Designing a helical minibinder against a CopC family protein

The target is a CopC family copper resistance protein from Rhodobacterales, and the sequence used may be only one domain of it. The binding site is a stretch of beta strands and neighbouring loops, where leucine, proline and threonine side chains lie among charged residues.

Target sequence: MLKPLRRRTALLALAFCLAVPAFAHSKKEASSPADGATLSAAPEVITLTFDKPTTVTSIRLTGSDGTDHEVERRSPLTPATTFEATPAAIPAGSYIIEWRGLAEDGHPLQGTVSFSIQ

Starting binder, 81 residues: VRRRRKRRIYRRKYIEMLLQIMQDLIEAMRSEGRENVERAEELLRQIWEVIEEIEEEEEDEEEIEEALRKLAAMLLKIVQQ

Co-folded model of the target and the binder:
Amino acid sequence: MLKPLRRRTALLALAFCLAVPAFAHSKKEASSPADGATLSAAPEVITLTFDKPTTVTSIRLTGSDGTDHEVERRSPLTPATTFEATPAAIPAGSYIIEWRGLAEDGHPLQGTVSFSIQ
Amino acid sequence: VRRRRKRRIYRRKYIEMLLQIMQDLIEAMRSEGRENVERAEELLRQIWEVIEEIEEEEEDEEEIEEALRKLAAMLLKIVQQ
Repeated sequence: MLKPLRRRTALLALAFCLAVPAFAHSKKEASSPADGATLSAAPEVITLTFDKPTTVTSIRLTGSDGTDHEVERRSPLTPATTFEATPAAIPAGSYIIEWRGLAEDGHPLQGTVSFSIQ
Repeated sequence: VRRRRKRRIYRRKYIEMLLQIMQDLIEAMRSEGRENVERAEELLRQIWEVIEEIEEEEEDEEEIEEALRKLAAMLLKIVQQ
């Protein structure tokens, strides 16, 4: 019954997918620490990984008590698929990484990574 | 219809995020001691003036966002000079 129309549905779906390449933009694919991770020691490096070149423009590390902790940028201020930064030595506790970035075509990105130590 | 206040509320979140990111970029340039930071600041000031004009007129939200993204991409090129 619906099988004779599957070719037209597939063609329309394909055309729709092909019509979107101009709006492809970066997004975070991964982080270290991973979102929701529980660590046994303070991380020596924070890494954000993107599917397309992205310039990370801001990164902040805060404890659950609202304390801001230092984060030193390692990566240059240029588009890249990997961003690295060195956090301060931080004690056991719960933390949030807040980051912002800009794709090469000007699309803004932002997100958070939550993790805990111990 | 020119309901300036209502249109600005509708667009506020996206524009504020993009402007914050541009400000982040300028601050990062300043931290690196870049000589071209003053040109980047001038561009951001011009973007702000354009945004004020847009908020006084009813325009397509998608066109405004596209224009701002293009200006952000230009800022990135200044950073790389």

All structures and binding outcomes here come from computational prediction, not from experiment.

At the start, the binder's first helix lies across the target's Pro108, Arg100, Leu102, Thr57 and Leu77, while its third helix meets Thr55, Leu77, Leu102 and Asp105 to His107. Each step mutates the incumbent, meaning the best design so far, and is compared with it. Mutations always refer to the binder.

Step 1. D24L+R34Q. Asp24, in the first helix, forms a salt bridge with the target's Arg100, hydrogen bonds to Thr57 and rests against Ser58; the loop residue Arg34 only grazes the target's Leu77. The variant is predicted to bind far worse and is dropped. No reliable binding pose emerges. Leucine can neither pair with arginine nor accept a hydrogen bond, so losing the aspartate is the likely cause, though the two mutations are not separated.

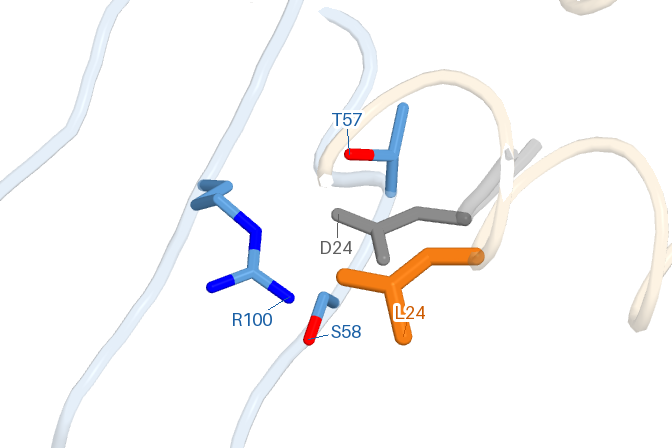
D24L by the target's Thr57, Ser58 and Arg100, with the variant laid onto the earlier pose, the old side chain in gray, the new one in orange and target residues in blue. Dashes in these pictures mark polar contacts in a single prediction; the text counts only contacts that most of the models share.

Step 2. D24W+E32M. This replaces the same aspartate along with Glu32, which lies later in the helix and brushes the target's Arg73 and Leu77. Predicted affinity decreases sharply, and the starting design stays. Again the binder has no well-defined placement. Both pairs remove Asp24, which suggests that this polar patch prefers a small acidic group to a hydrophobic one, although E32M may contribute.

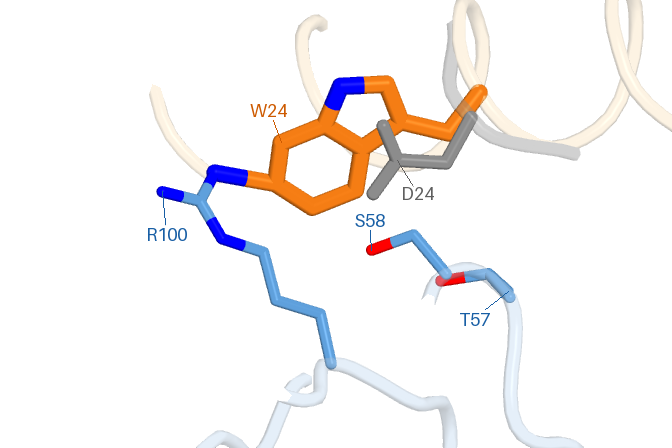
D24W near the target's Thr57, Ser58 and Arg100.

Step 3. L18Y. Leu18, in the first helix, sits against the target's Pro108. The modelled interface improves, and this variant becomes the incumbent. Tyr18 keeps the proline contact while the binder shifts: its Arg69 gains a hydrogen bond to the backbone of the target's Asp105, and its Tyr14 and Met17 leave Pro108 and Gln110, respectively. Aromatic rings often stack well on proline, but these contacts do not show that the ring explains the gain.

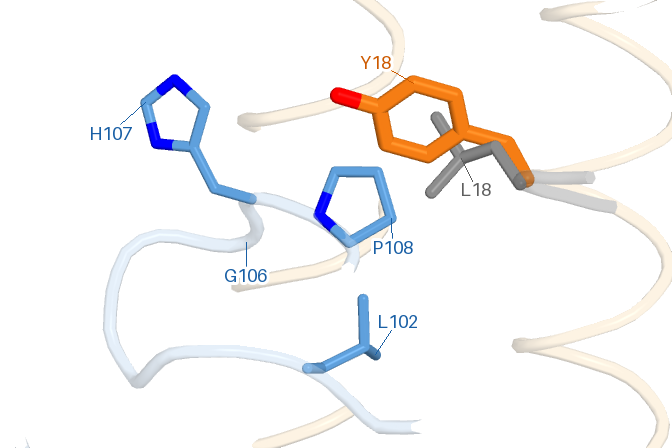
L18Y with the target's Leu102, Gly106, His107 and Pro108.

Step 4. A73R+V79A. Both positions are in the third helix, where Ala73 touches the target's Asp105 and Val79 its Leu77. The pair is predicted to bind better and is carried forward. The binder's new Arg73 hydrogen bonds to the Asp105 backbone, its Arg69 switches to bonding with the target's His107 as the pose adjusts, and Ala79 hardly reaches Leu77. A long, positive side chain plausibly suits this acidic loop, but neither mutation can be credited alone.

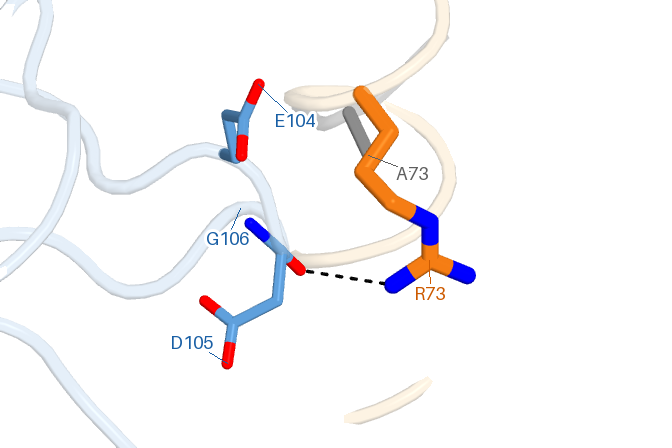
A73R beside the target's Glu104, Asp105 and Gly106.

Step 5. R34K. Arg34 has only a glancing contact with the target's Leu77. Predicted affinity is essentially unchanged, so the incumbent stands. Lysine keeps both the charge and the faint contact, as expected for a conservative swap at the rim.

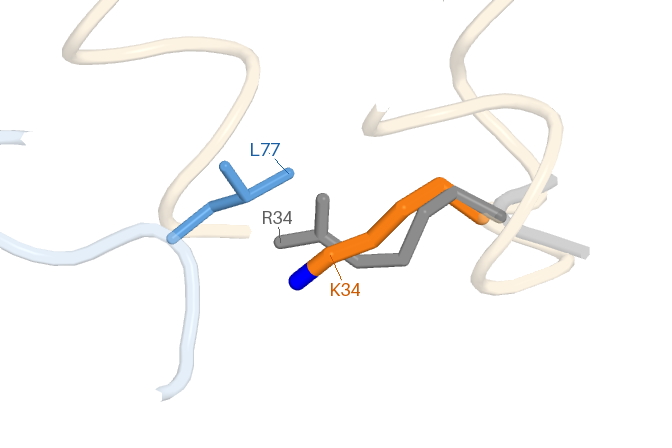
R34K near the target's Leu77, with the old binder laid onto the new pose.

Step 6. L25Q. Leu25, in the first helix, packs between the target's Thr57 and Leu77. The modelled interface deteriorates greatly, and the mutation is discarded. Glutamine still reaches both residues, but the binder's Glu32 loses Leu77, and added third-helix contacts with the target's Glu104 and Asp105 do not compensate. The likely cost is placing a polar amide where hydrophobic packing is needed.

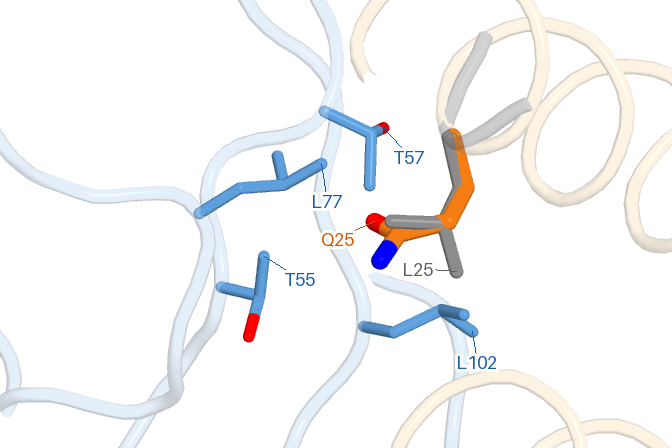
L25Q among the target's Thr55, Thr57, Leu77 and Leu102.

Step 7. Y18T. Tyr18 lies against the target's Pro108. The variant is predicted to bind about as well as the incumbent, which is retained. Threonine scarcely reaches the proline, but the binder's Tyr14 returns to it, perhaps covering the gap. The binder's Arg69 also loses its hydrogen bond to His107. An aromatic ring at position 18 appears dispensable.

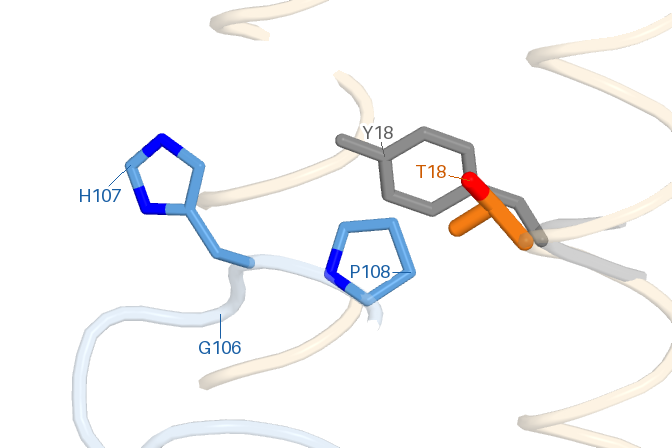
Y18T next to the target's Gly106, His107 and Pro108.

Step 8. L25V+L76H. Leu25 contacts the target's Thr57 and Leu77, while Leu76, in the third helix, contacts Thr55 and Leu102. Predicted affinity decreases, and the pair is not kept. His76 adds a hydrogen bond to Thr55 and touches the target's Pro79. However, Val25 no longer reaches Leu77, and in the shifted pose neither do the binder's Met29 and Glu32. Poorer packing around Leu77 may outweigh the new bond, though either mutation could be responsible.

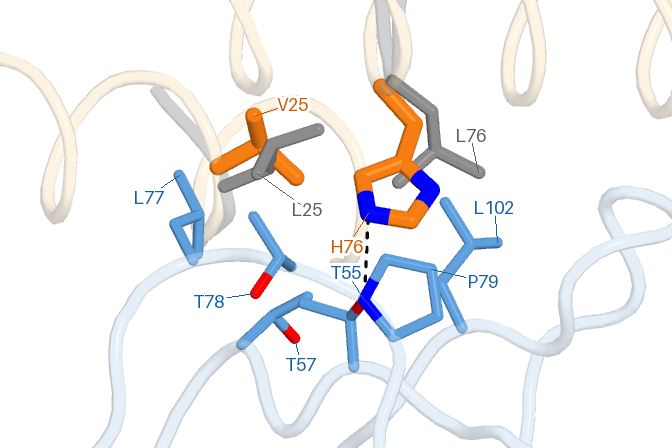
L25V+L76H with the target's Thr55, Thr57, Leu77, Thr78, Pro79 and Leu102, the old binder laid onto the new pose.

Step 9. L25S. The leucine between the target's Thr57 and Leu77 now becomes a serine. This design is predicted to bind much worse and is set aside. Serine makes only marginal contact with either residue, the pose moves, and the binder's Ile21 loses Thr57 while its Met29 and Glu32 lose Leu77. Taken with glutamine and valine, this suggests that position 25 needs both hydrophobicity and reach.

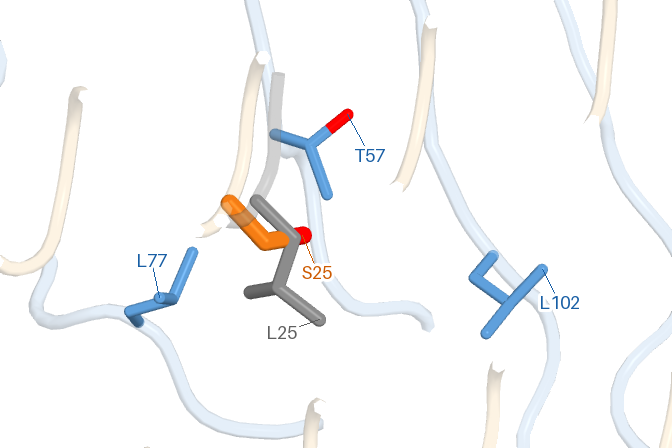
L25S facing the target's Thr57, Leu77 and Leu102.

Step 10. Y18F. This removes the hydroxyl from the ring resting on the target's Pro108. The modelled interface holds steady, and tyrosine stays. Phenylalanine keeps the proline contact and the binder's Tyr14 joins it, while its Arg69 gives up the hydrogen bond to His107. Neither that bond nor the hydroxyl seems essential.

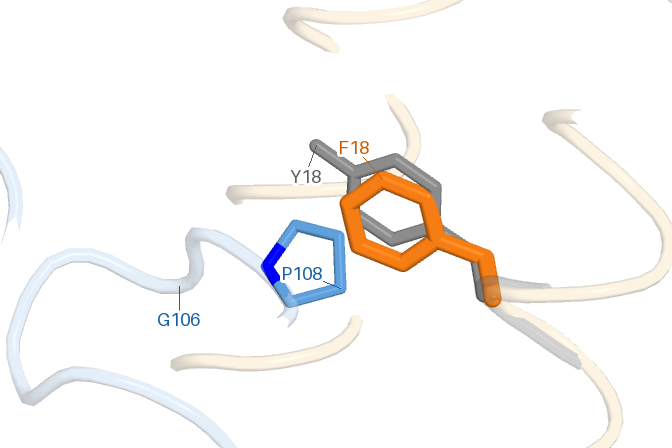
Y18F by the target's Gly106 and Pro108, with the old binder laid onto the new pose.

Step 11. R11K+Y18T. Arg11, early in the first helix, has no lasting contact with the target, and Tyr18 touches its Pro108. There is no real change in predicted affinity, so neither mutation is adopted. Lys11 also stays clear of the target, and the binder's Tyr14 again meets the proline that Thr18 only skims, much as in step 7.

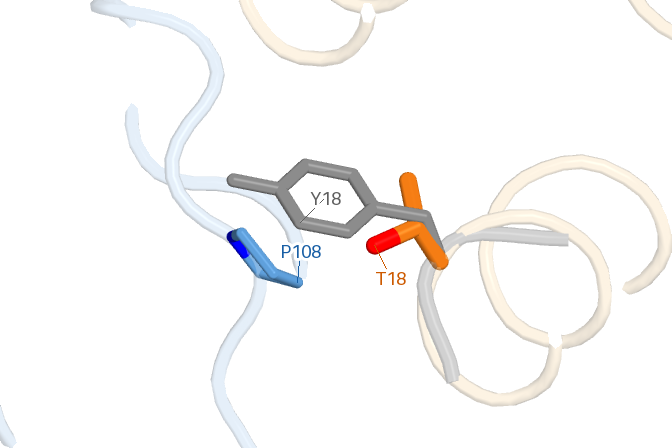
Y18T at the target's Pro108, with the old binder laid onto the new pose.

Step 12. A72G. Ala72, in the third helix, sits against the target's Leu102 and Gly106. Predicted binding is comparable, and the incumbent remains. Glycine keeps just a trace of the Leu102 contact, but the binder's Tyr18 now hydrogen bonds to the Gly106 backbone and its Tyr14 touches Pro108. These gains may offset the missing methyl group.

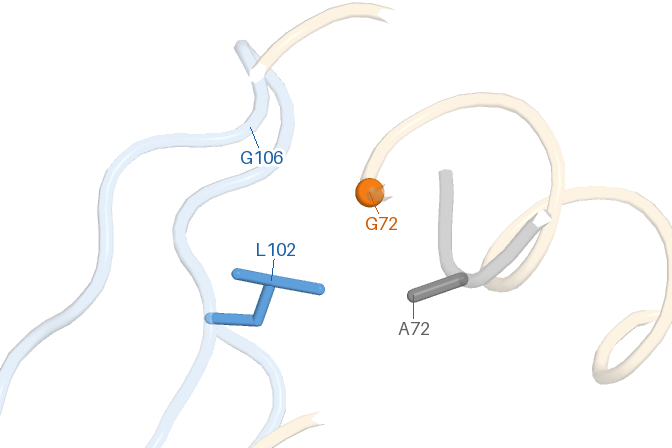
A72G opposite the target's Leu102 and Gly106.

Step 13. M22L. Met22, in the first helix, makes no consistent contact with the target. Predicted affinity increases, making this the new incumbent. Leu22 packs against the target's Leu102, while the binder's Tyr18 hydrogen bonds to the Gly106 backbone and its Tyr14 reaches Pro108. Those tyrosine contacts also appear in step 12 without a net benefit, so the likelier reason is the branched side chain extending the hydrophobic cover over Leu102.

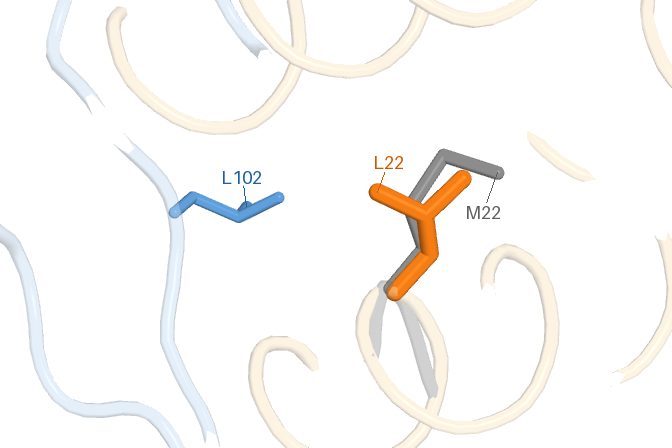
M22L at the target's Leu102, with the old binder laid onto the new pose.

Step 14. R4D+E61M. Neither Arg4, in the first helix, nor Glu61, in the third, has a stable contact with the target. The modelled interface is no better or worse, and the pair is left out. Both replacements stay off the interface, which probably explains why even a charge reversal is tolerated.

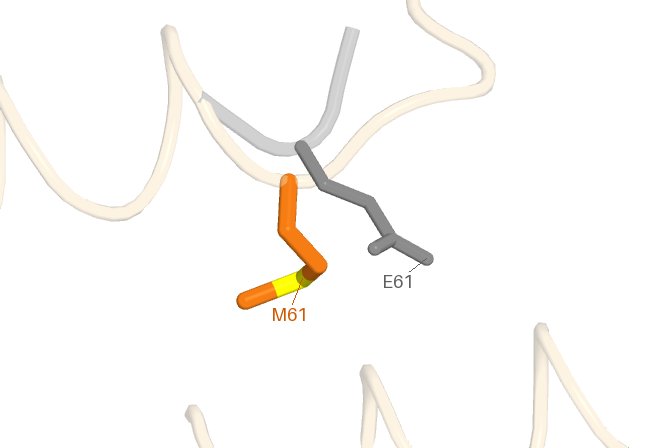
E61M, with no target residue close enough to be drawn.

Step 15. R12S+Y18T. Arg12, in the first helix, does not engage the target, whereas Tyr18 now touches its Pro108 and hydrogen bonds to the Gly106 backbone. The variant is predicted to bind similarly and does not replace the incumbent. Ser12 makes no steady contact, and Thr18 packs against the proline without the hydrogen bond, so that bond seems to add little.

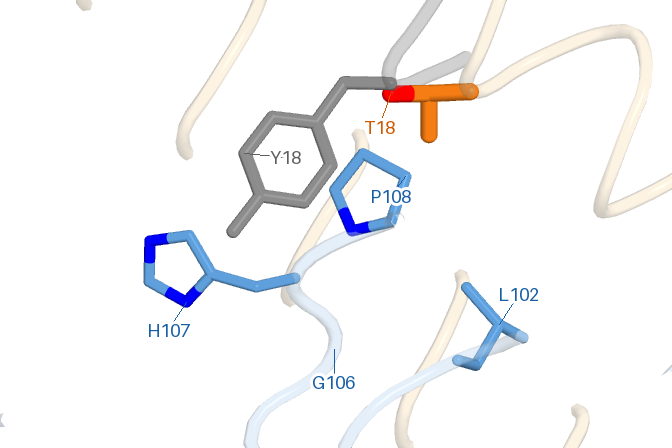
Y18T with the target's Leu102, Gly106, His107 and Pro108.

Step 16. E32L. Glu32 lies against the target's Leu77. Predicted affinity stays level, and glutamate is retained. Leucine touches both Leu77 and the target's Arg73, while the binder's Ala79 and Gln80 pick up Leu77 and Thr78, respectively. The negative charge appears unnecessary here, and more contacts do not automatically help.

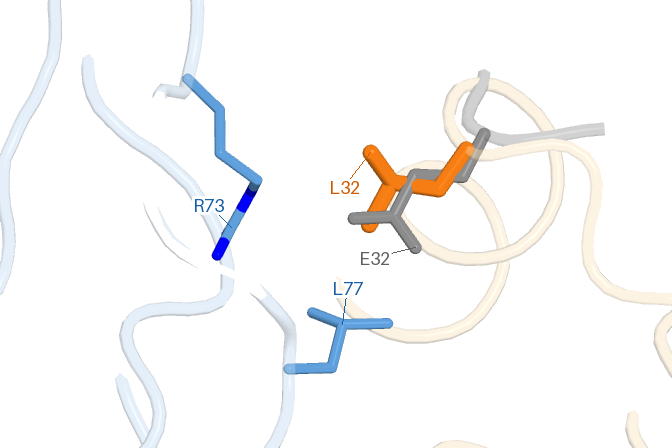
E32L near the target's Arg73 and Leu77, with the old binder laid onto the new pose.

Step 17. L19I. Leu19, in the first helix, has no persistent contact with the target. The modelled interface is about as good as before, and the mutation is not taken up. Isoleucine stays off the target too. The binder's Gln20 loses Arg100 and its Ile21 loses Thr57, apparently at little cost.

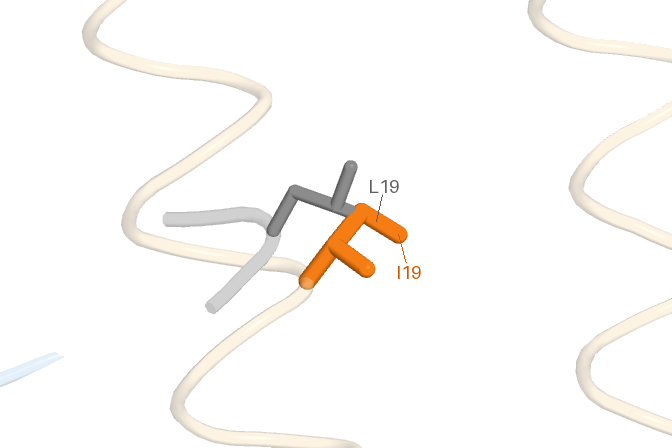
L19I, with no target residue near enough to be shown.

Step 18. Q20D. Gln20, a helical turn before Asp24, rests against the target's Arg100. No appreciable change in binding is predicted, so the incumbent carries on. Aspartate hardly touches the arginine and forms no salt bridge, perhaps because it is too short to exploit the opposite charge.

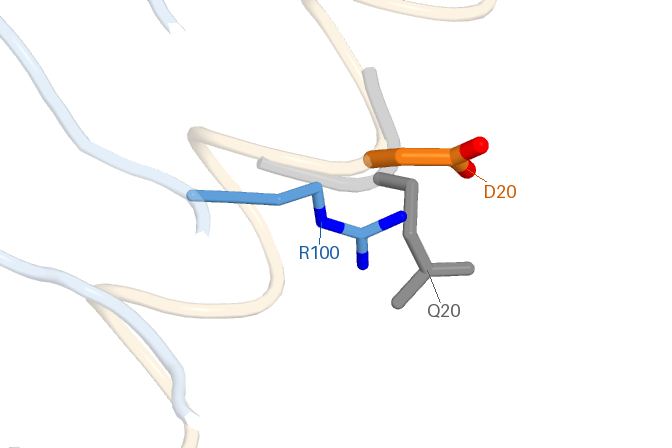
Q20D beside the target's Arg100.

Step 19. E32G. This removes the glutamate side chain that contacts the target's Leu77. The modelled interface deteriorates severely, and the mutation is rejected. Gly32 has no steady contact, and the binder shifts: its Leu22 loses Leu102, its Ile21 loses Thr57, and its Asp24 trades a hydrogen bond with Ser58 for one with Thr57. Since leucine is tolerated here, the problem is probably the missing bulk, glycine's tendency to loosen helices, or both.

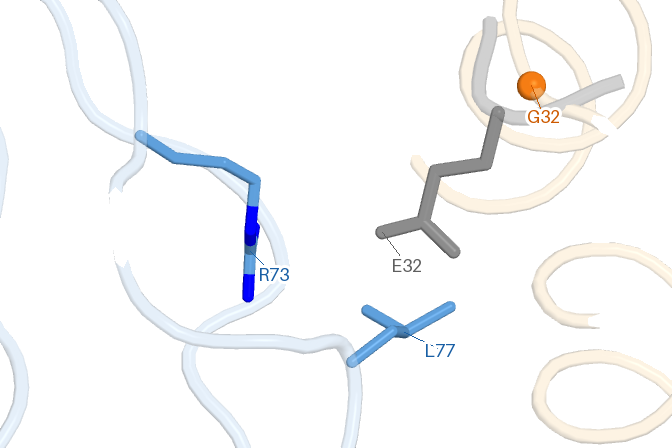
E32G near the target's Arg73 and Leu77.

The best design overall comes from step 13 and carries L18Y+M22L+A73R+V79A. It is predicted to bind far better than the starting design, with a confidently modelled interface.

Final binder: VRRRRKRRIYRRKYIEMYLQILQDLIEAMRSEGRENVERAEELLRQIWEVIEEIEEEEEDEEEIEEALRKLARMLLKIAQQ

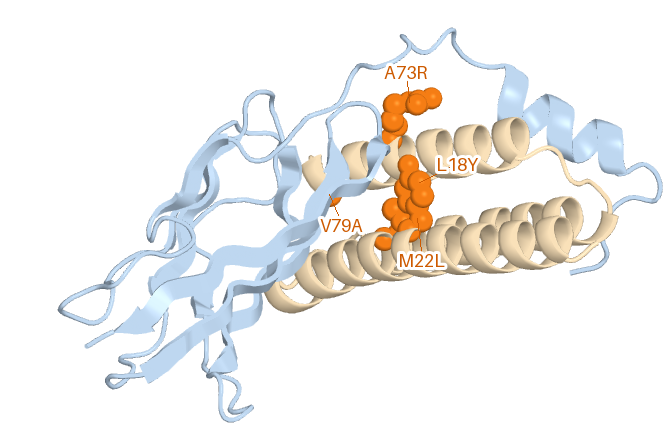
The final complex, with the target in pale blue, the binder in pale orange and the side chains that differ from the start as orange spheres.

For this target, the predictions favor a hydrophobic helical face over Leu102, Thr57 and Leu77. The binder's Ile21, never mutated, spans the middle of the site, with leucines at positions 22 and 76 covering Leu102. Position 25 does best with leucine, which reaches both Thr57 and Leu77, and position 32 with a substantial, helix-friendly side chain such as glutamate or leucine.

Beside that core, the predictions favor an aspartate at binder position 24, paired with the target's Arg100 and hydrogen bonded to Ser58 or Thr57. They also favor an arginine at binder position 73, facing the Asp105 backbone. Both lessons rest on paired mutations. Position 18, over the target's Pro108, accepts tyrosine, phenylalanine or threonine, and the substitutions tried away from the interface make little difference.

The changes to avoid, on these predictions, are polar or shorter side chains at position 25, glycine at position 32, and hydrophobic replacements for Asp24.